# Fitting a minibinder to the strands and loops of Rv0080

The surface covered by this binder lies on Rv0080, an uncharacterized protein from *Mycobacterium tuberculosis*. It consists mainly of β-strands bearing valine, alanine and threonine side chains, with loops and charged residues around the margin. The binder is a helical minibinder of 94 residues.

Target sequence: MSPGSRRASPQSAREVVELDRDEAMRLLASVDHGRVVFTRAALPAIRPVNHLVVDGRVIGRTRLTAKVSVAVRSSADAGVVVAYEADDLDPRRRTGWSVVVTGLATEVSDPEQVARYQRLLHPWVNMAMDTVVAIEPEIVTGIRIVADSRTP

Starting binder sequence: NSLTAAEAYALILAIASGADIDMHEDFSKASIKALYILKAFFKVLKANSEQALLDNPESGEYTPKELWNFRGAIVRQKEAIKVIDEVIAEKKAQ

All structures and outcomes here are computed predictions that have not been verified by measurement. Each design is made from, and compared with, the best one so far, called the reference. The starting binder is the first reference.

## The rim of the interface

The first design changes binder aspartate 55 to tryptophan and asparagine 69 to tyrosine. Of the two proteins, the reference is predicted to be by far the better binder. Its Asp55, in helix 3, has no steady partner on the target, and its Asn69, in helix 4, only grazes target Ala41 and Ala42. The variant cannot be placed reliably on the target, so contacts cannot tell us which bulky replacement is responsible.

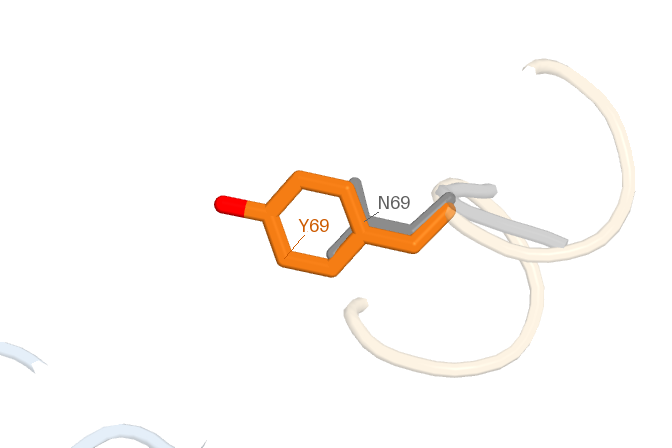
Asparagine 69 to tyrosine, with the old binder laid onto the new pose, the old side chain gray and the new one orange; target residues, blue in close-ups, are too distant to be drawn here. These views use one predicted model apiece and draw its polar contacts as dashes; a bond that most other predictions lack is treated as absent in the text.

The next design changes asparagine 1 to leucine and glutamine 51 to phenylalanine. It matches the reference in predicted binding. Leu1, in the opening loop, rests on target Ile139, which asparagine only brushes. Phe51, in helix 3, reaches target Ser69, Ala71 and Val72, whereas glutamine has no lasting contact. Meanwhile binder Tyr9 loses its packing and hydrogen bond with target Val81, which may offset the additions. Neither mutation is kept.

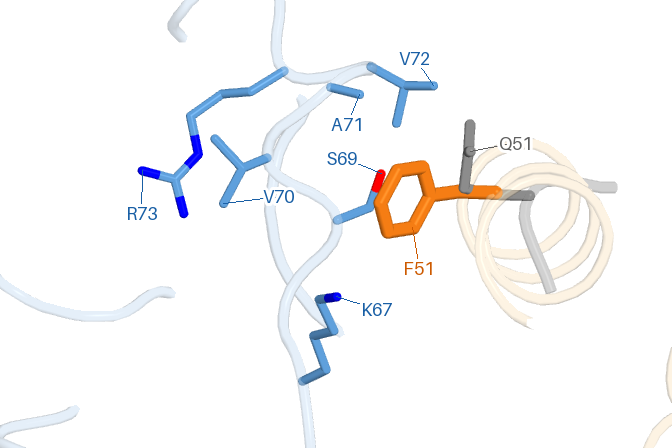
Glutamine 51 to phenylalanine, with target residues including Ser69, Ala71 and Val72.

With aspartate 55 changed to glutamate and glutamate 66 to leucine, the modelled grip on the target loosens greatly. Glu55 just reaches target Ser74, and Leu66, in helix 4, lies against target Ala41 as the glutamate does. Binder Tyr9 loses its hydrogen bond to the backbone of target Val81, but that also happens harmlessly in the preceding design. The contacts do not explain so large a decline.

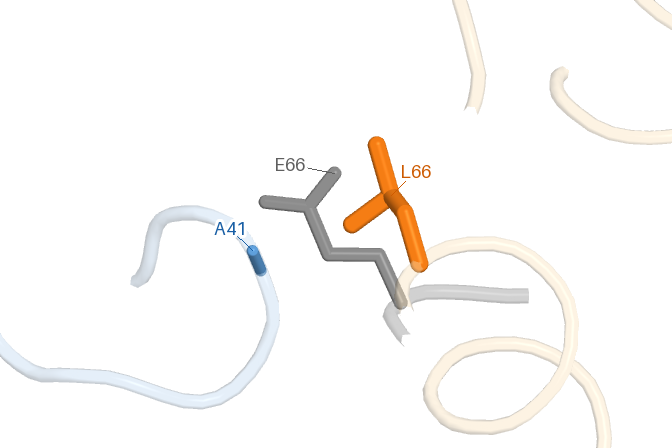
Glutamate 66 to leucine, beside target Ala41.

## The face of the strands

When phenylalanine 41 is changed to tyrosine, predicted affinity declines. Binder Phe41, in helix 3, covers target Val81, Thr102, Gly103 and Glu138. Tyrosine trades the Gly103 contact for Leu104 and forms hydrogen bonds to Glu138 and the Thr102 backbone. A hydroxyl must shed water to enter an interface, and in this setting the new bonds may not repay that cost.

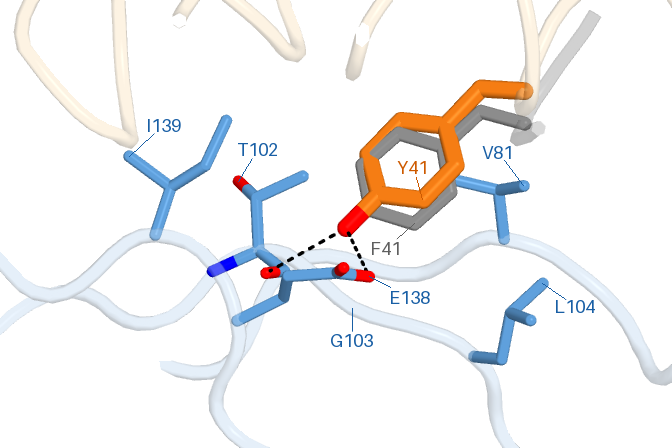
Phenylalanine 41 to tyrosine, among target Val81, Thr102, Gly103, Leu104 and Glu138.

In the design that changes alanine 6 to isoleucine and tyrosine 9 to valine, both in helix 1, computed recognition of the target is poorer than in the reference. Binder Tyr9 spans a largely hydrophobic patch of target Val37, Phe38, Val81, Val82, Ala83 and Thr102, with hydrogen bonds to Thr39 and Val81. Val9 reaches only Ala83. Ile6 settles on target Val100, which alanine merely skims. Uncovering the patch is the likely cause, although the two mutations are not separated.

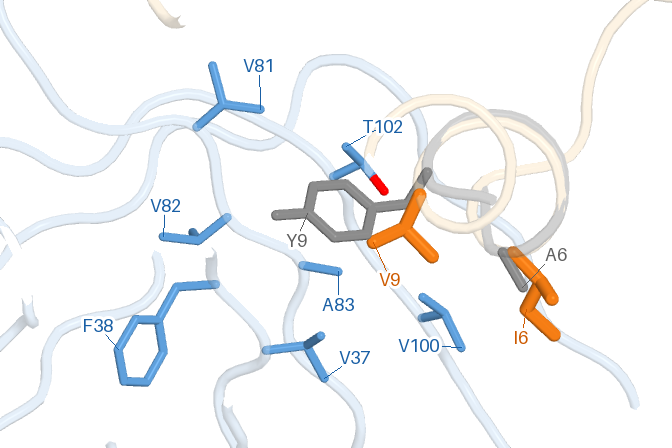
Tyrosine 9 to valine and alanine 6 to isoleucine, with target Val37, Phe38, Val81, Ala83 and Val100.

## The target loop beside helix 4

Another design changes phenylalanine 70 to isoleucine. Between this variant and the reference, the better predicted binder is the variant. The phenylalanine ring hardly meets target Ala41, whereas isoleucine packs against it. Nearby, binder Glu61 gains a salt bridge to target Arg40, and binder Tyr62 comes to rest on Arg40 and Ala41. The smaller, branched side chain may let this whole edge sit closer. This design becomes the reference.

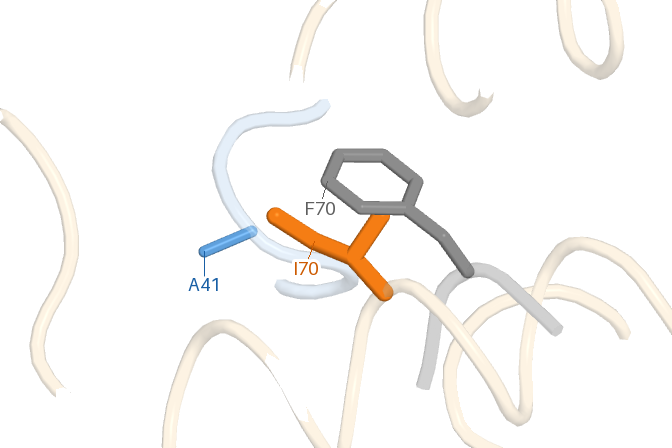
Phenylalanine 70 to isoleucine, beside target Ala41.

## The hydrophobic patch and its neighbours

The binder with tyrosine 9 changed to phenylalanine and leucine 45 to aspartate is predicted to outbind the reference. Phe9 covers the same patch and picks up target Thr102, while giving up the hydrogen bonds to target Thr39 and Val81. In helix 3, Leu45 leans on target Val81, but Asp45 only grazes Thr39, and binder Ile12 now meets Val81. A wholly nonpolar ring may suit the patch better, though this pair alone cannot assign the credit. Both mutations enter the reference.

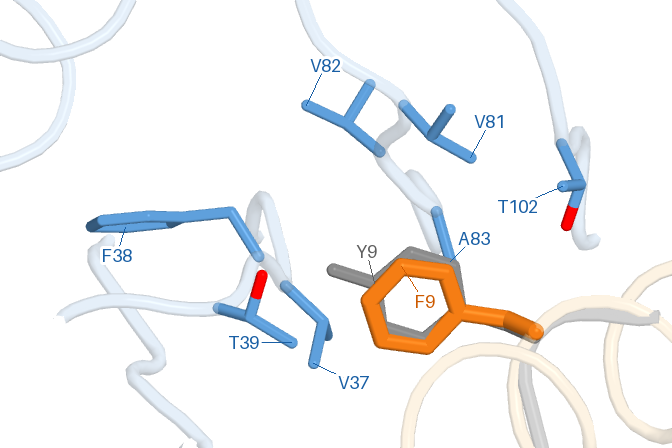
Tyrosine 9 to phenylalanine, with target Val37, Phe38, Thr39, Val81, Val82 and Ala83.

On changing phenylalanine 9 to methionine, the computed grip neither tightens nor loosens. The flexible, nonpolar methionine touches the same target residues as the ring, suggesting that the patch does not require an aromatic group. Binder Ala16 and Ser17 gain contact with target Ala42, while binder Val44 leaves target Ala78. The reference keeps Phe9.

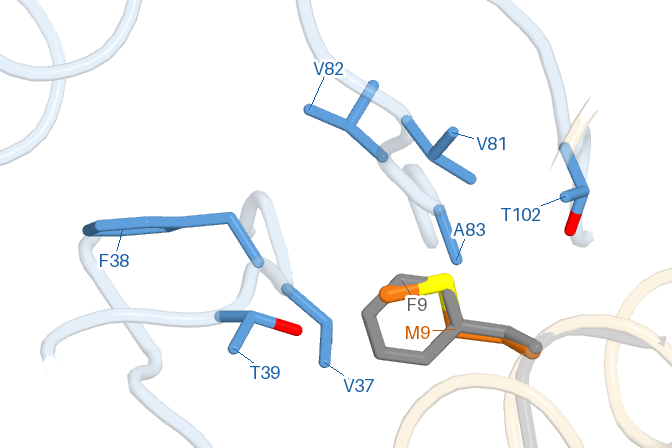
Phenylalanine 9 to methionine, with target Val37, Phe38, Val81, Ala83 and Thr102.

Phenylalanine 41 to tyrosine is now made in the current reference, and predicted affinity holds steady. Both rings lie on target Val81, Thr102, Gly103, Leu104 and Glu138, and the tyrosine lacks its earlier hydrogen bonds. A mutation that harms the starting binder is thus neutral here, so its effect appears to depend on the surrounding sequence. The reference is unchanged.

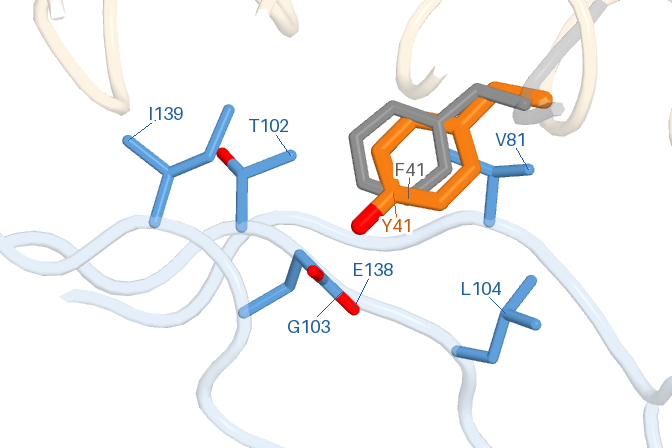
Phenylalanine 41 to tyrosine, with target Val81, Thr102, Leu104 and Glu138.

With aspartate 45 changed back to leucine and glutamine 77 to tyrosine, modelled recognition equals that of the reference. Leu45 exchanges the aspartate's faint contact with target Thr39 for packing on Val81, while binder Ile12 loses Val81. Position 77, in helix 4, has no steady target contact with either side chain. This suggests that Phe9 supplies the earlier gain, although the accompanying Tyr77 prevents a clean test. Neither mutation is carried forward.

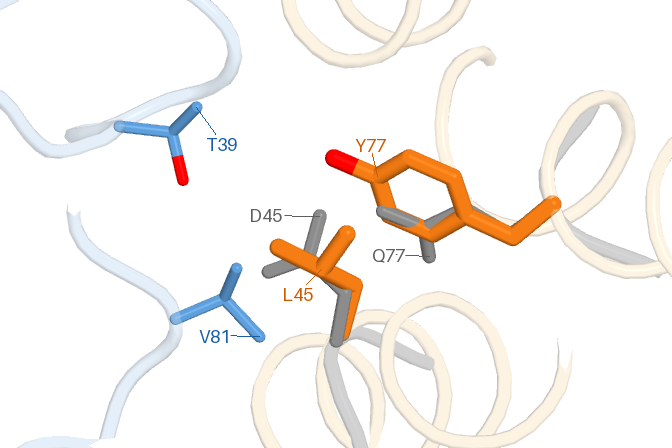
Aspartate 45 to leucine and glutamine 77 to tyrosine, with target Thr39 and Val81.

The next design combines phenylalanine 9 to methionine with phenylalanine 41 to tyrosine. Of the variant and the reference, the variant is predicted to bind slightly better. Met9 keeps the ring's contacts except target Thr102, and Tyr41 keeps those of Phe41 except target Gly103. Binder Ala16 packs against target Ala42, whose backbone forms a hydrogen bond with that of binder Ser17. These additions also appear with Met9 alone, so they do not explain why two individually neutral mutations give a small gain together. The pair is adopted into the reference.

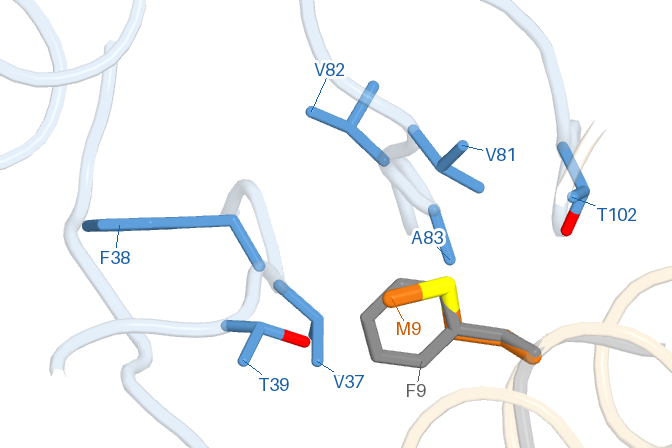
Phenylalanine 9 to methionine, among target Val37, Phe38, Val81, Val82 and Ala83.

The binder with methionine 9 changed to tryptophan is expected to underperform the reference slightly. Trp9 retains the methionine's partners and adds target Thr39, but binder Ala16 and Ser17 lose their hold on target Ala42. The large indole may shift helix 1 away from that loop. Met9 stays.

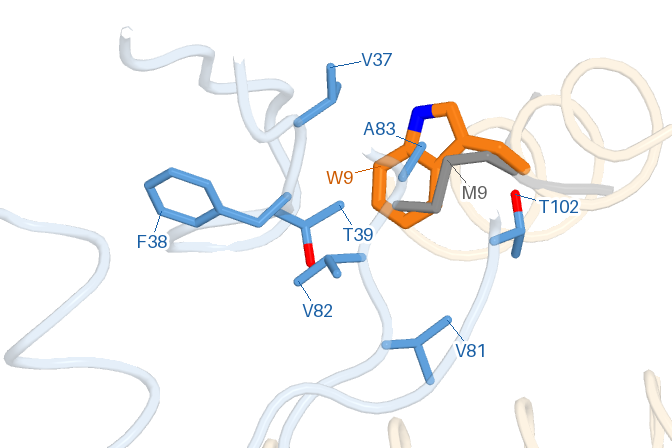
Methionine 9 to tryptophan, with target Val37, Phe38, Thr39, Val81 and Ala83.

## The flanks of helix 1

When leucine 13 is changed to methionine and asparagine 69 to serine, the predicted grip is neither firmer nor weaker. Met13 preserves the leucine's contact with target Pro44 and extends to Val37. Ser69, like asparagine, only brushes target Ala41 and Ala42. Each mutation conserves the character of its side chain, which may explain the tolerance. Neither is retained.

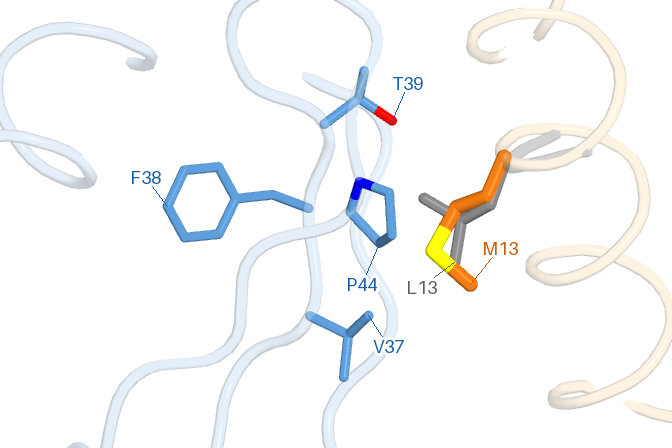
Leucine 13 to methionine, with target Val37, Phe38, Thr39 and Pro44.

For the design changing threonine 4 to serine and isoleucine 12 to valine, computed affinity stays about level. Each side chain loses a carbon but keeps its partner: target Thr141 for position 4, in the opening loop, and target Val81 for position 12. Binder Tyr41 leaves target Glu138 and gains Gly103 and a hydrogen bond to the Thr102 backbone, with no evident net benefit. The reference stands.

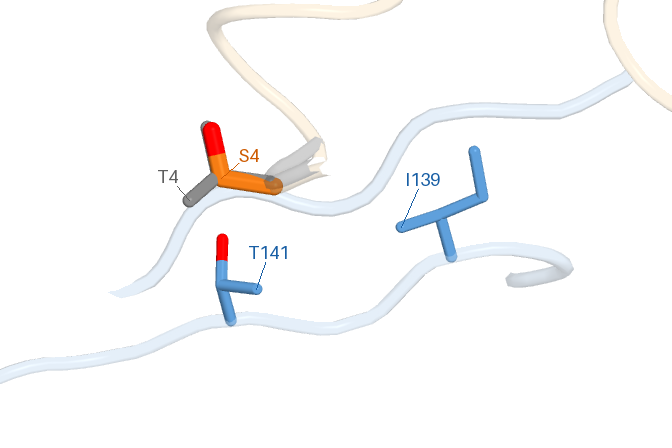
Threonine 4 to serine, beside target Ile139 and Thr141.

## The interface as a whole

The best design of the series carries tyrosine 9 to methionine, phenylalanine 41 to tyrosine, leucine 45 to aspartate and phenylalanine 70 to isoleucine. It is predicted to bind far better than the starting binder, and its interface is modelled with confidence.

Final binder sequence: NSLTAAEAMALILAIASGADIDMHEDFSKASIKALYILKAYFKVDKANSEQALLDNPESGEYTPKELWNIRGAIVRQKEAIKVIDEVIAEKKAQ

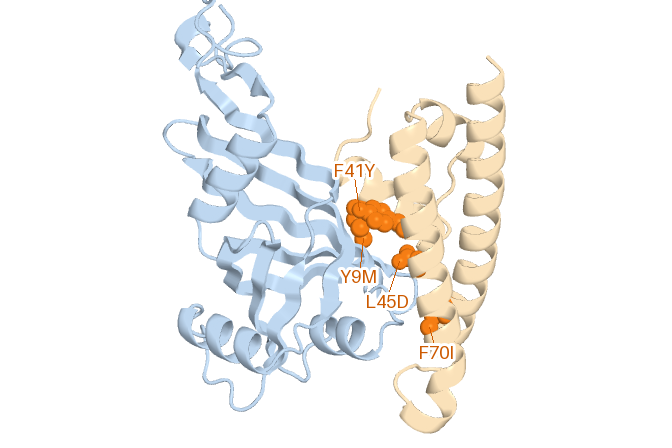
The whole final complex, with the target pale blue, the binder pale orange and the side chains that differ from the start as orange spheres.

The predictions favor a sizeable nonpolar side chain, methionine or phenylalanine, at binder position 9, covering the patch around target Val37 and Val81. An aromatic ring at binder position 41 covers target Thr102 and Leu104, with tyrosine slightly favored only alongside Met9. At position 70, isoleucine is preferred to phenylalanine against target Ala41. In the final model, binder Ala5 and Asn48 support these contacts with hydrogen bonds, and binder Glu61 and Glu66 pair with target Arg40.

The predictions argue against shrinking position 9 to valine and, more mildly, against enlarging it to tryptophan. They also advise caution in replacing binder Asp55 or Glu66, or in placing a bulky ring at position 69: these mutations accompany the largest predicted losses, although none is tested alone.